The target is a DinB family protein from Bacillus tianshenii.

Target sequence: MNKSEIIQHHQTFMNFARSLDGLSESQWRAPISHEKWTVAEVIGHLIPWDEFVLHKRIPYFLTGETLPAAPNPNVVNELGARDARMEEKDVTISRFLSTRRQLMEEIEQIEEHYWEQEITIGTTTINLFDYFVDLARHDGHHAAQIKALL

Starting binder sequence: MIDFSKLTPEEIVELFEKARKDQDEFDDLEEQFADYFGVSEDVVFYTFNFSSDEAFYAIIEAKNQ

Predicted complex (target, then binder):
């Protein structure tokens, strides 16, 4: 994927998430499969991760400063899932769209020369294309889980 | 099928780095790791792609106890 395709992915995924407002409460609160997260929890867990990328990864990639330590995924996932369980459907969707739109806007502003520069996260060396392709793949995985339910 | 019991943590990281270039290979590795270490695939994704060495080594240590 190139930068333009990454931006198009985020627009497509935001349109998908917006469409979930049409779900009934029972669909919104249904597990994607036996003993798994509900649709609400799948969307909700993305919010704190998008905030992490927006505030603790992108700015540091662009400056070359030492990356902040990432939080424990179990903690972040539960925080997002728990908030979604306690919120109305439209609140969770609105929060996701607001945060993802900011992320997409920041990605759009990243100058071309940064995209092929290597960055190190822990013991892994990647570039920005690799980083955002991984995010897009994860979104696609969850979109497929939700669509199969419906 | 990968025998994770015969790999060092560094060798496991190398497997994920090699698999990154092939989506099907990465998804298969992610699933096998999740199964072996008893964690969700989401935890594996965030550990290797967004997260921290702390989470990775905690998963490894938990299995070895």
């Amino acid at each position: 994927m190139n930068k333009s395709e990454i931006i198009q992915h985020h627009q497509t995924f935001m349109n998908f998430a917006r469409s979930l407002d049409g779900l009934s409460e029972s669909q919104w609160r249904a597990p994607i499969s036996h003993e798994k997260w509900t649709v609400a929890e799948v969307i909700g867990h993305l919010i704190p991760w998008d905030e992490f990328v927006l505030h603790k990864r992108i700015p540091y990639f662009l400056t070359g400063e030492t990356l902040p330590a990432a939080p424990n995924p179990n903690v972040v996932n539960e925080l997002g899932a728990r908030d979604a369980r306690m919120e109305e459907k439209d609140v969770t969707i609105s929060r996701f769209l607001s945060t993802r739109r900011q992320l997409m806007e920041e990605i759009e502003q990243i100058e071309e020369h940064y995209w092929e520069q290597e960055i190190t996260i822990g013991t892994t060396t990647i570039n920005l294309f690799d980083y955002f392709v991984d995010l897009a793949r994860h979104d696609g995985h969850h979109a497929a889980q939700i669509k199969a339910l419906l | 099928m990968i025998d994770f019991s015969k790999l060092t943590p560094e060798e496991i990281v190398e497997l994920f780095e090699k698999a990154r270039k092939d989506q099907d290979e990465f998804d298969d590795l992610e699933e096998q790791f999740a199964d072996y270490f008893g964690v969700s695939e989401d935890v594996v994704f965030y550990t290797f792609n967004f997260s921290s060495d702390e989470a990775f080594y905690a998963i490894i240590e938990a299995k070895n106890q």

All structures and binding outcomes here are predicted by computer, and none has been measured.

## Variant 1: F45->Q

F45, on the binder's third helix, rests against target D134 and H138. The F45->Q variant is predicted to be a far weaker binder than the parent, which for now is the starting design. The model finds no reliable placement for it. Glutamine is flexible and polar, and probably cannot replace the flat, nonpolar face that the ring presents to the target helix.

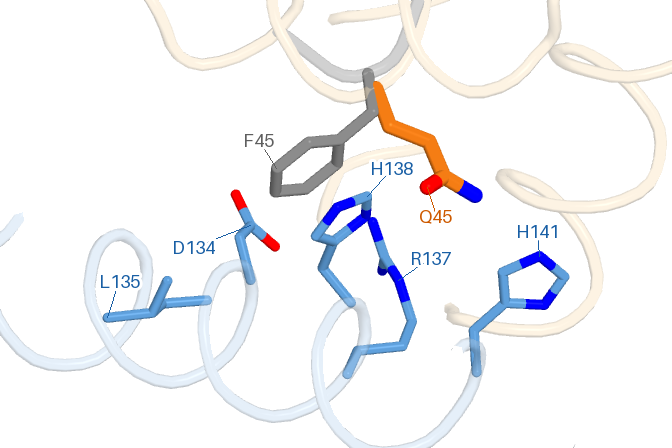
F45->Q laid onto the parent's pose near target D134, R137 and H138, with the old side chain gray, the new one orange and target residues blue. In every panel, a dashed line is a polar contact in that particular model; the text goes by what most predictions agree on, which may be fewer bonds.

## Variant 2: D42->T

Earlier on the same helix, binder D42 lies against target W37 and hydrogen bonds to target H45 and H142. The D42->T variant looks like a worse binder than the parent in the prediction, and its docking is uncertain. A carboxylate can accept hydrogen bonds from several histidines at once, whereas threonine's single neutral hydroxyl likely cannot serve them all.

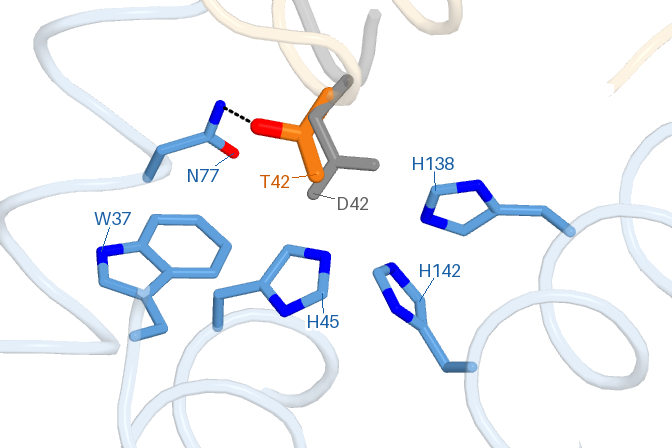
D42->T beside target W37, H45 and H142.

## Variant 3: N49->I

Binder N49, also on helix 3, touches target D134. When N49->I is introduced, the predicted complex is about as tight as before. Isoleucine keeps that contact, and binder D53 picks up packing and a hydrogen bond with target T123, to no net benefit. The amide seems dispensable, but the parent stays as it is.

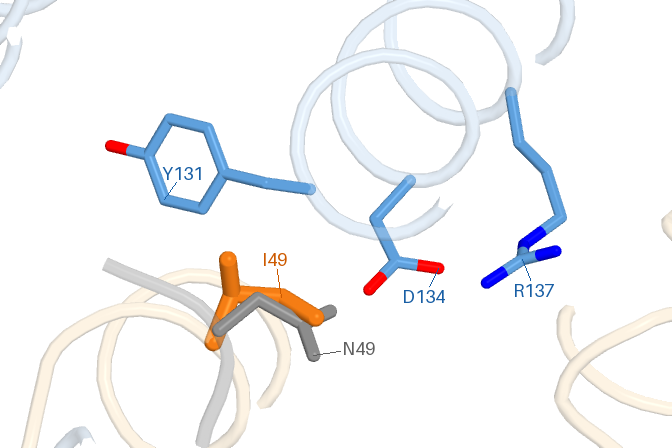
N49->I with target Y131, D134 and R137.

## Variant 4: V13->I/D27->Y/S52->A/A55->T

Binder V13, on helix 1, grazes target T123 and T124, while D27, on helix 2, has no consistent partner. In the loop after binder helix 3, S52 brushes target A70 and P71, and A55, on helix 4, sits against target P73. This variant is predicted to bind more strongly than the parent, and all four mutations are carried forward.

Binder Y27 now lies against target H141, A52 joins T55 at target P73, and V43 gains contact with target N74. I13 makes no persistent contact in this model. An aromatic ring beside a histidine and more nonpolar surface around a proline are both plausible gains, but the credit cannot be divided among four simultaneous changes.

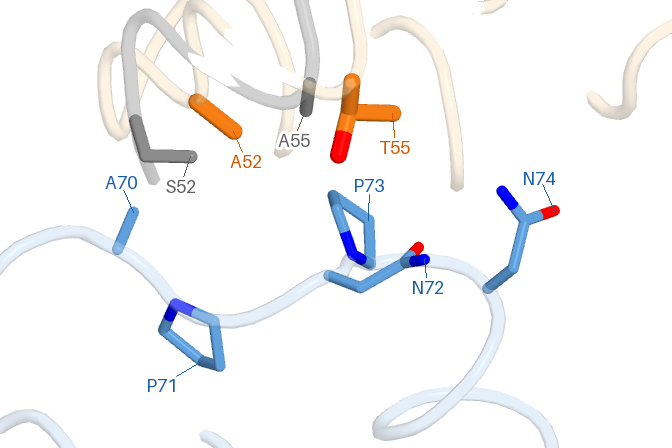
S52->A and A55->T along the target stretch from A70 to N74.

## Variant 5: Y46->I

Binder Y46, on helix 3, hydrogen bonds to target H45 and H138 and nestles against both, as well as against target W49 and P73. In the model, Y46->I looks like a much worse binder than the parent, with no dependable docked structure. Tyrosine offers a broad ring with a polar tip. Isoleucine keeps some hydrophobic bulk, but it is shorter and has nothing with which to hydrogen bond to the histidines.

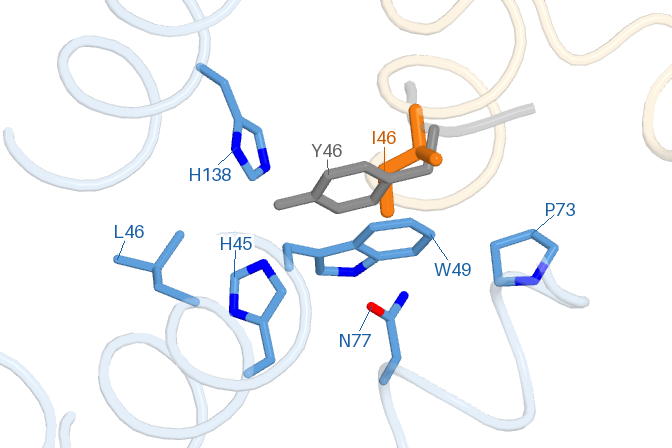
Y46->I among target H45, W49, P73 and H138.

## Variant 6: Y46->P

The same binder tyrosine, which links the two target histidines to W49 and P73, now becomes proline. With Y46->P, the predicted complex is far weaker, and again no arrangement is convincing. Proline removes both reach and polarity. It also lacks a backbone NH, so it may disturb the helix that presents binder D42, F45 and F50.

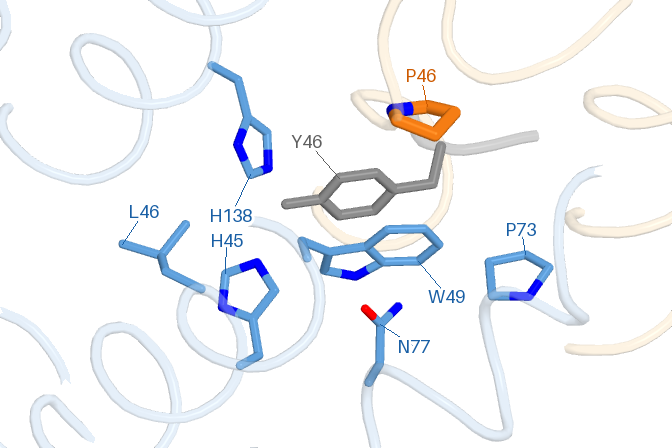
Y46->P with target H45, W49, P73 and H138.

## Variant 7: E17->I/Q23->R/D42->R/S51->T

In the parent, binder E17 on helix 1 skims target T123 and T124, and Q23 on helix 2 touches target R137. Binder D42 sits at target W37 and hydrogen bonds to H45, H138 and H142, while binder S51, in the loop, contacts target I121 and hydrogen bonds to its backbone. The variant is expected to be a far weaker binder than the parent, and cannot be placed with confidence.

D42->R is a natural suspect, since it puts a long, positive side chain where even threonine was unfavorable. Q23->R also brings like charge toward target R137. None of the four is tested alone, so the blame stays unassigned.

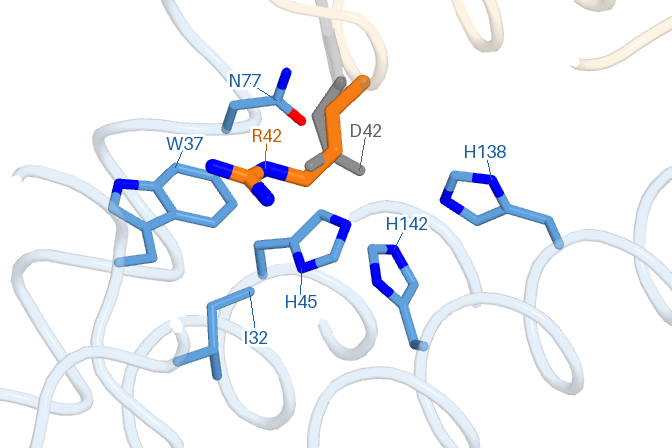
D42->R near target W37, H45, H138 and H142.

## Variant 8: T55->N

Binder T55 leans on target P73 from helix 4. T55->N looks like a worse binder than the parent in the prediction. Asparagine only grazes target A70, P71 and P73. Nearby, binder A52 loses P73 and S51 loses its hold on target I121, and new contacts from binder F50 to target Y131 and D53 to target T123 do not compensate. The proline ring probably suits a compact partner with a methyl group, such as threonine or alanine, better than an amide.

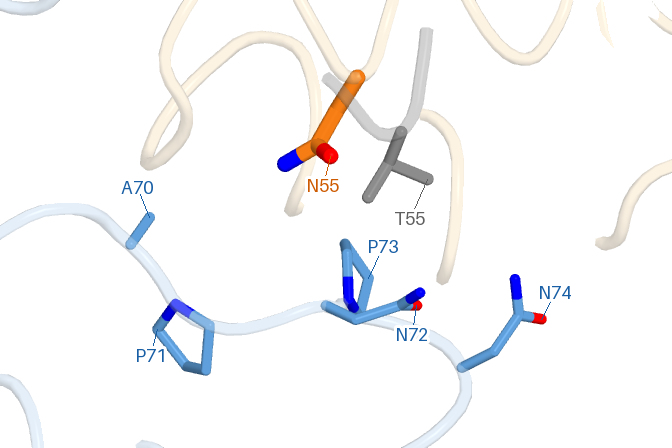
T55->N next to target A70, P71 and P73.

## Variant 9: F50->L

At the end of binder helix 3, F50 sits in a hydrophobic patch formed by target W49, F52, V53 and L135. When F50->L is introduced, the modelled complex is weaker. Leucine keeps target W49 and F52 and touches Y131, but gives up V53 and L135. Binder N49 gains a hydrogen bond to target D134, which is not enough. The smaller side chain seems to fill the patch less completely than the ring.

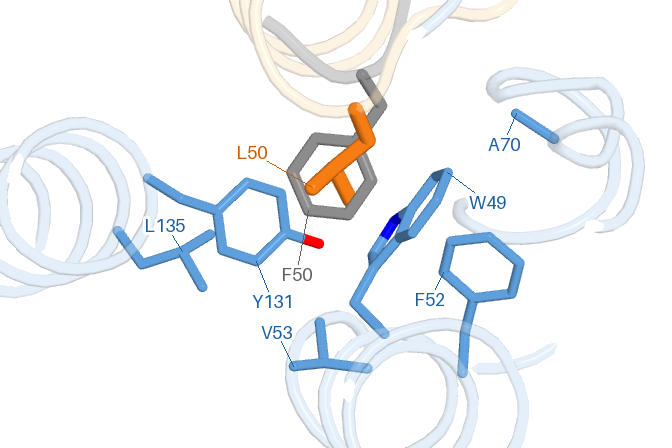
F50->L among target W49, F52, V53, Y131 and L135.

## Variant 10: F45->N

In the current parent, binder F45 lies against target H138. The F45->N variant is predicted to be a much weaker binder than the parent, and has no trustworthy docking. Both amides have now fared badly here, which suggests that the ring's size and nonpolar surface matter more than its few contacts imply.

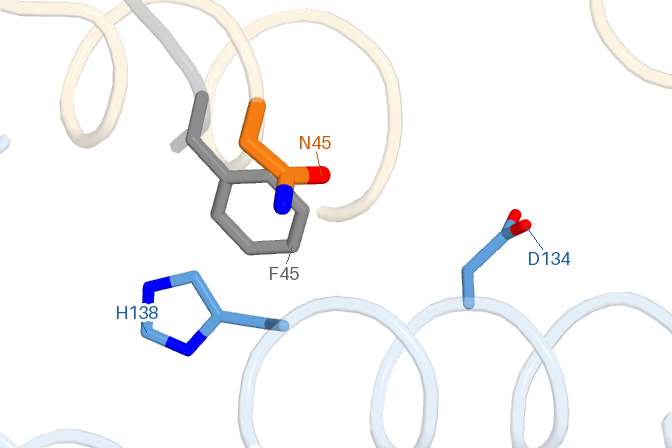
F45->N beside target D134 and H138.

## Variant 11: N49->I

This mutation returns in a parent carrying the four changes of variant 4, where binder N49 makes only glancing contact with target D134. The N49->I variant looks like a better binder than the parent in the model, and is carried forward.

Isoleucine settles against target D134, presumably along its carbon atoms, and binder R20 gains packing with the same residue. Isoleucine may also suit the helix better than asparagine does. The same mutation made no real difference in variant 3, so its value appears to depend on the rest of the binder.

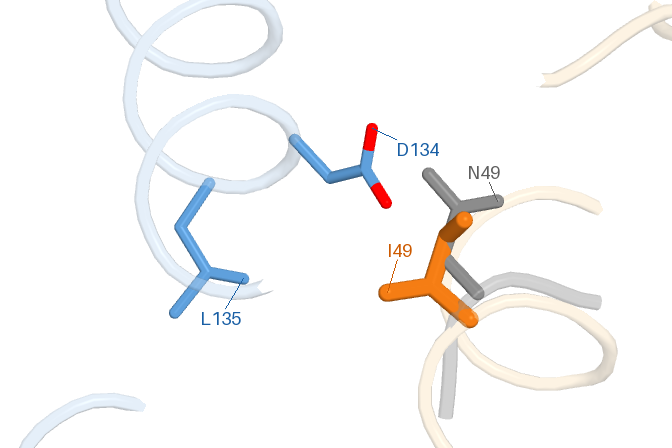
N49->I with target D134 and L135.

## Variant 12: F50->Y

Binder F50 fills the patch of target W49, F52, V53 and L135, and has a backbone hydrogen bond with target R57. When F50->Y is introduced, the predicted complex is weaker. Tyrosine keeps all four hydrophobic partners, but the bond to R57 is gone. Binder R20 loses its packing with target D134 and F45 its contact with target L135, although Y46 gains target N77. The hydroxyl is probably costly to bury here and may nudge the helix. Taken with the leucine result, this points to a site that selects for both size and nonpolar character.

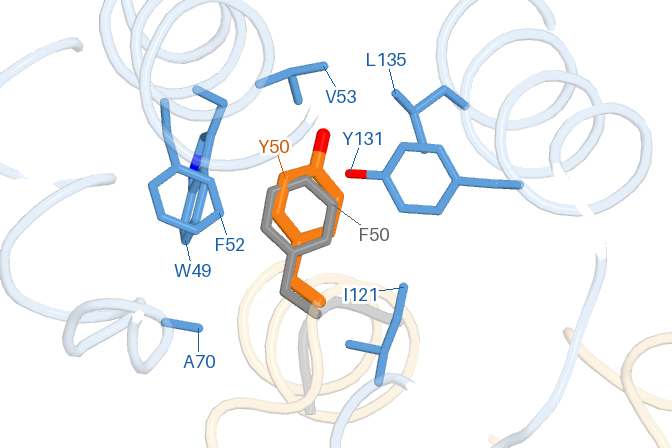
F50->Y among target W49, F52, V53 and L135.

## Variant 13: S51->G

Binder S51, just past helix 3, touches target I121 and hydrogen bonds to its backbone. The S51->G variant is predicted to be a stronger binder than the parent, and replaces it. Glycine only brushes target A70, I121 and G122, so the contacts do not explain the gain. Perhaps removing the side chain relieves crowding, or lets the loop take a backbone conformation that is awkward for serine.

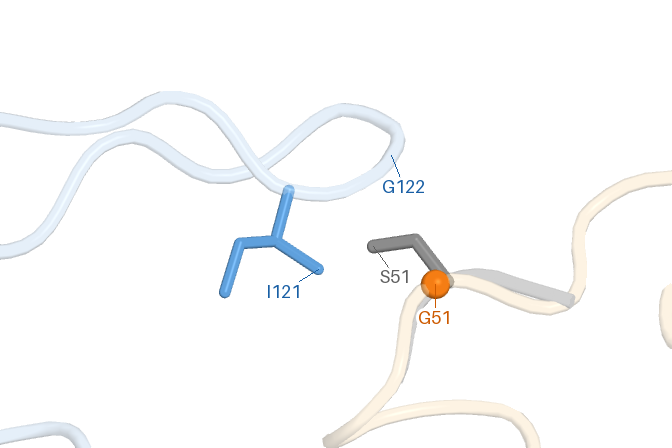
S51->G near target I121 and G122.

## Variant 14: G51->F

The new binder glycine has just those light contacts with target A70, I121 and G122. G51->F looks like a far worse binder than the parent in the prediction. The ring does find target I121, T124 and I126, but binder D42 loses its hydrogen bond to target H45. Making room for it probably shifts helix 3, trading a central interaction for packing at the edge.

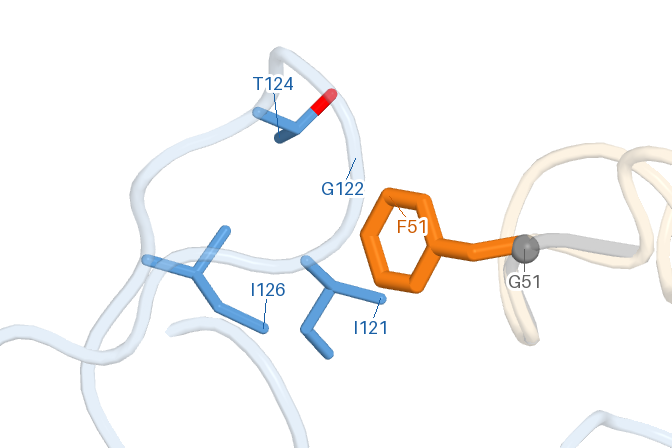
G51->F with target I121, G122, T124 and I126.

## Variant 15: V44->A

Binder V44 is on helix 3 but makes no lasting contact with the target. When V44->A is introduced, the modelled complex is weaker. Alanine has no target partner either, so the interface offers no explanation. Valine may support the binder's own packing and thereby help position the helix.

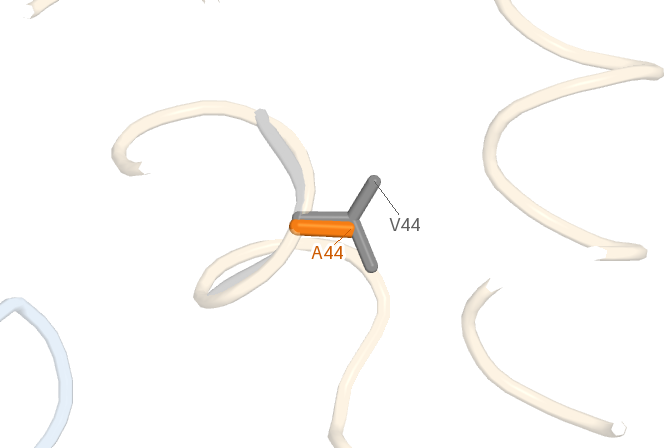
V44->A, with no target residue close enough to be drawn.

## Variant 16: Y46->Q

Binder Y46 still hydrogen bonds to target H45 and H138 and contacts W49 and P73. The Y46->Q variant is predicted to be a weaker binder than the parent. Glutamine keeps target W49 and P73 and hydrogen bonds to N77, but loses both histidines. Elsewhere, binder V43 gains target P73 and E17 loses its hydrogen bond to target T124. The drop is milder than with isoleucine or proline, though those were made in an earlier parent. A flexible polar side chain can apparently do part of tyrosine's job.

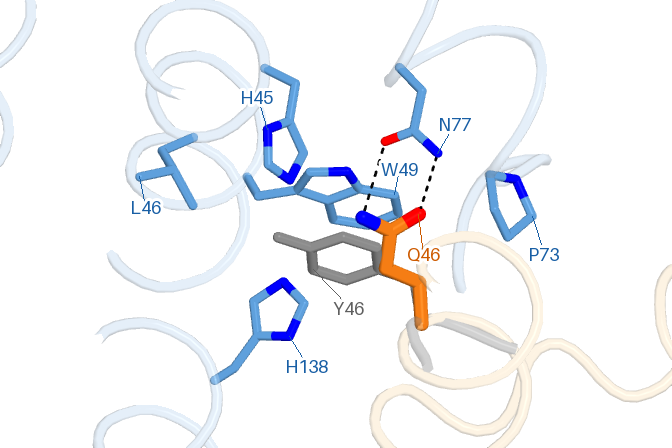
Y46->Q among target H45, W49, P73, N77 and H138.

## The resulting design

The best design is variant 13, which carries V13->I/D27->Y/N49->I/S51->G/S52->A/A55->T. It is predicted to bind far better than the starting design, and its interface is modelled with confidence.

Final binder sequence: MIDFSKLTPEEIIELFEKARKDQDEFYDLEEQFADYFGVSEDVVFYTFIFGADETFYAIIEAKNQ

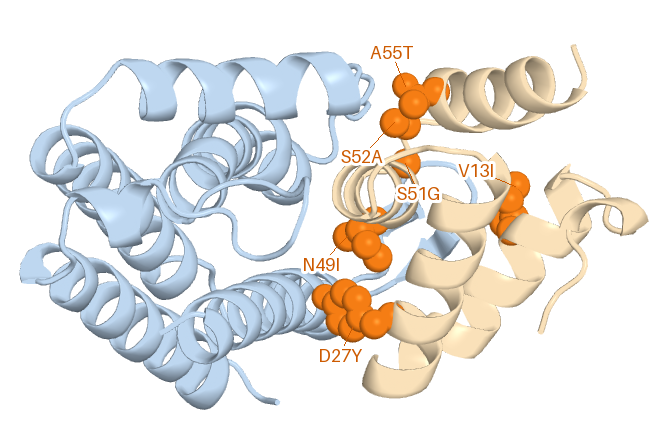
The whole final complex, with the target pale blue, the binder pale orange and the side chains that differ from the start as orange spheres.

## What this target wants

The predictions favor an interface carried by binder helix 3. Position 42 wants a short carboxylate for target H45, H138 and H142, and position 46 a tyrosine that reaches H45 and H138 while lying against W49 and P73. Phenylalanine is preferred at 45, against target L135 and H138, and at 50, in the patch of target W49, F52, V53 and L135.

Around this core, the model favors isoleucine at binder position 49 once the other changes are present, glycine at 51, and compact methyl-bearing residues facing target P73, as at 52 and 55. In the final model, binder R20 forms a salt bridge with target D134, Y27 lies against target H141, and I13 and E17 meet target T123 and T124, although none of these is tested alone.

The predictions argue against amides at binder positions 45 and 55, replacing D42 or Y46, shrinking F50 or giving it a hydroxyl, and placing a bulky ring at 51. They also favor keeping V44, even though it has no steady contact with the target.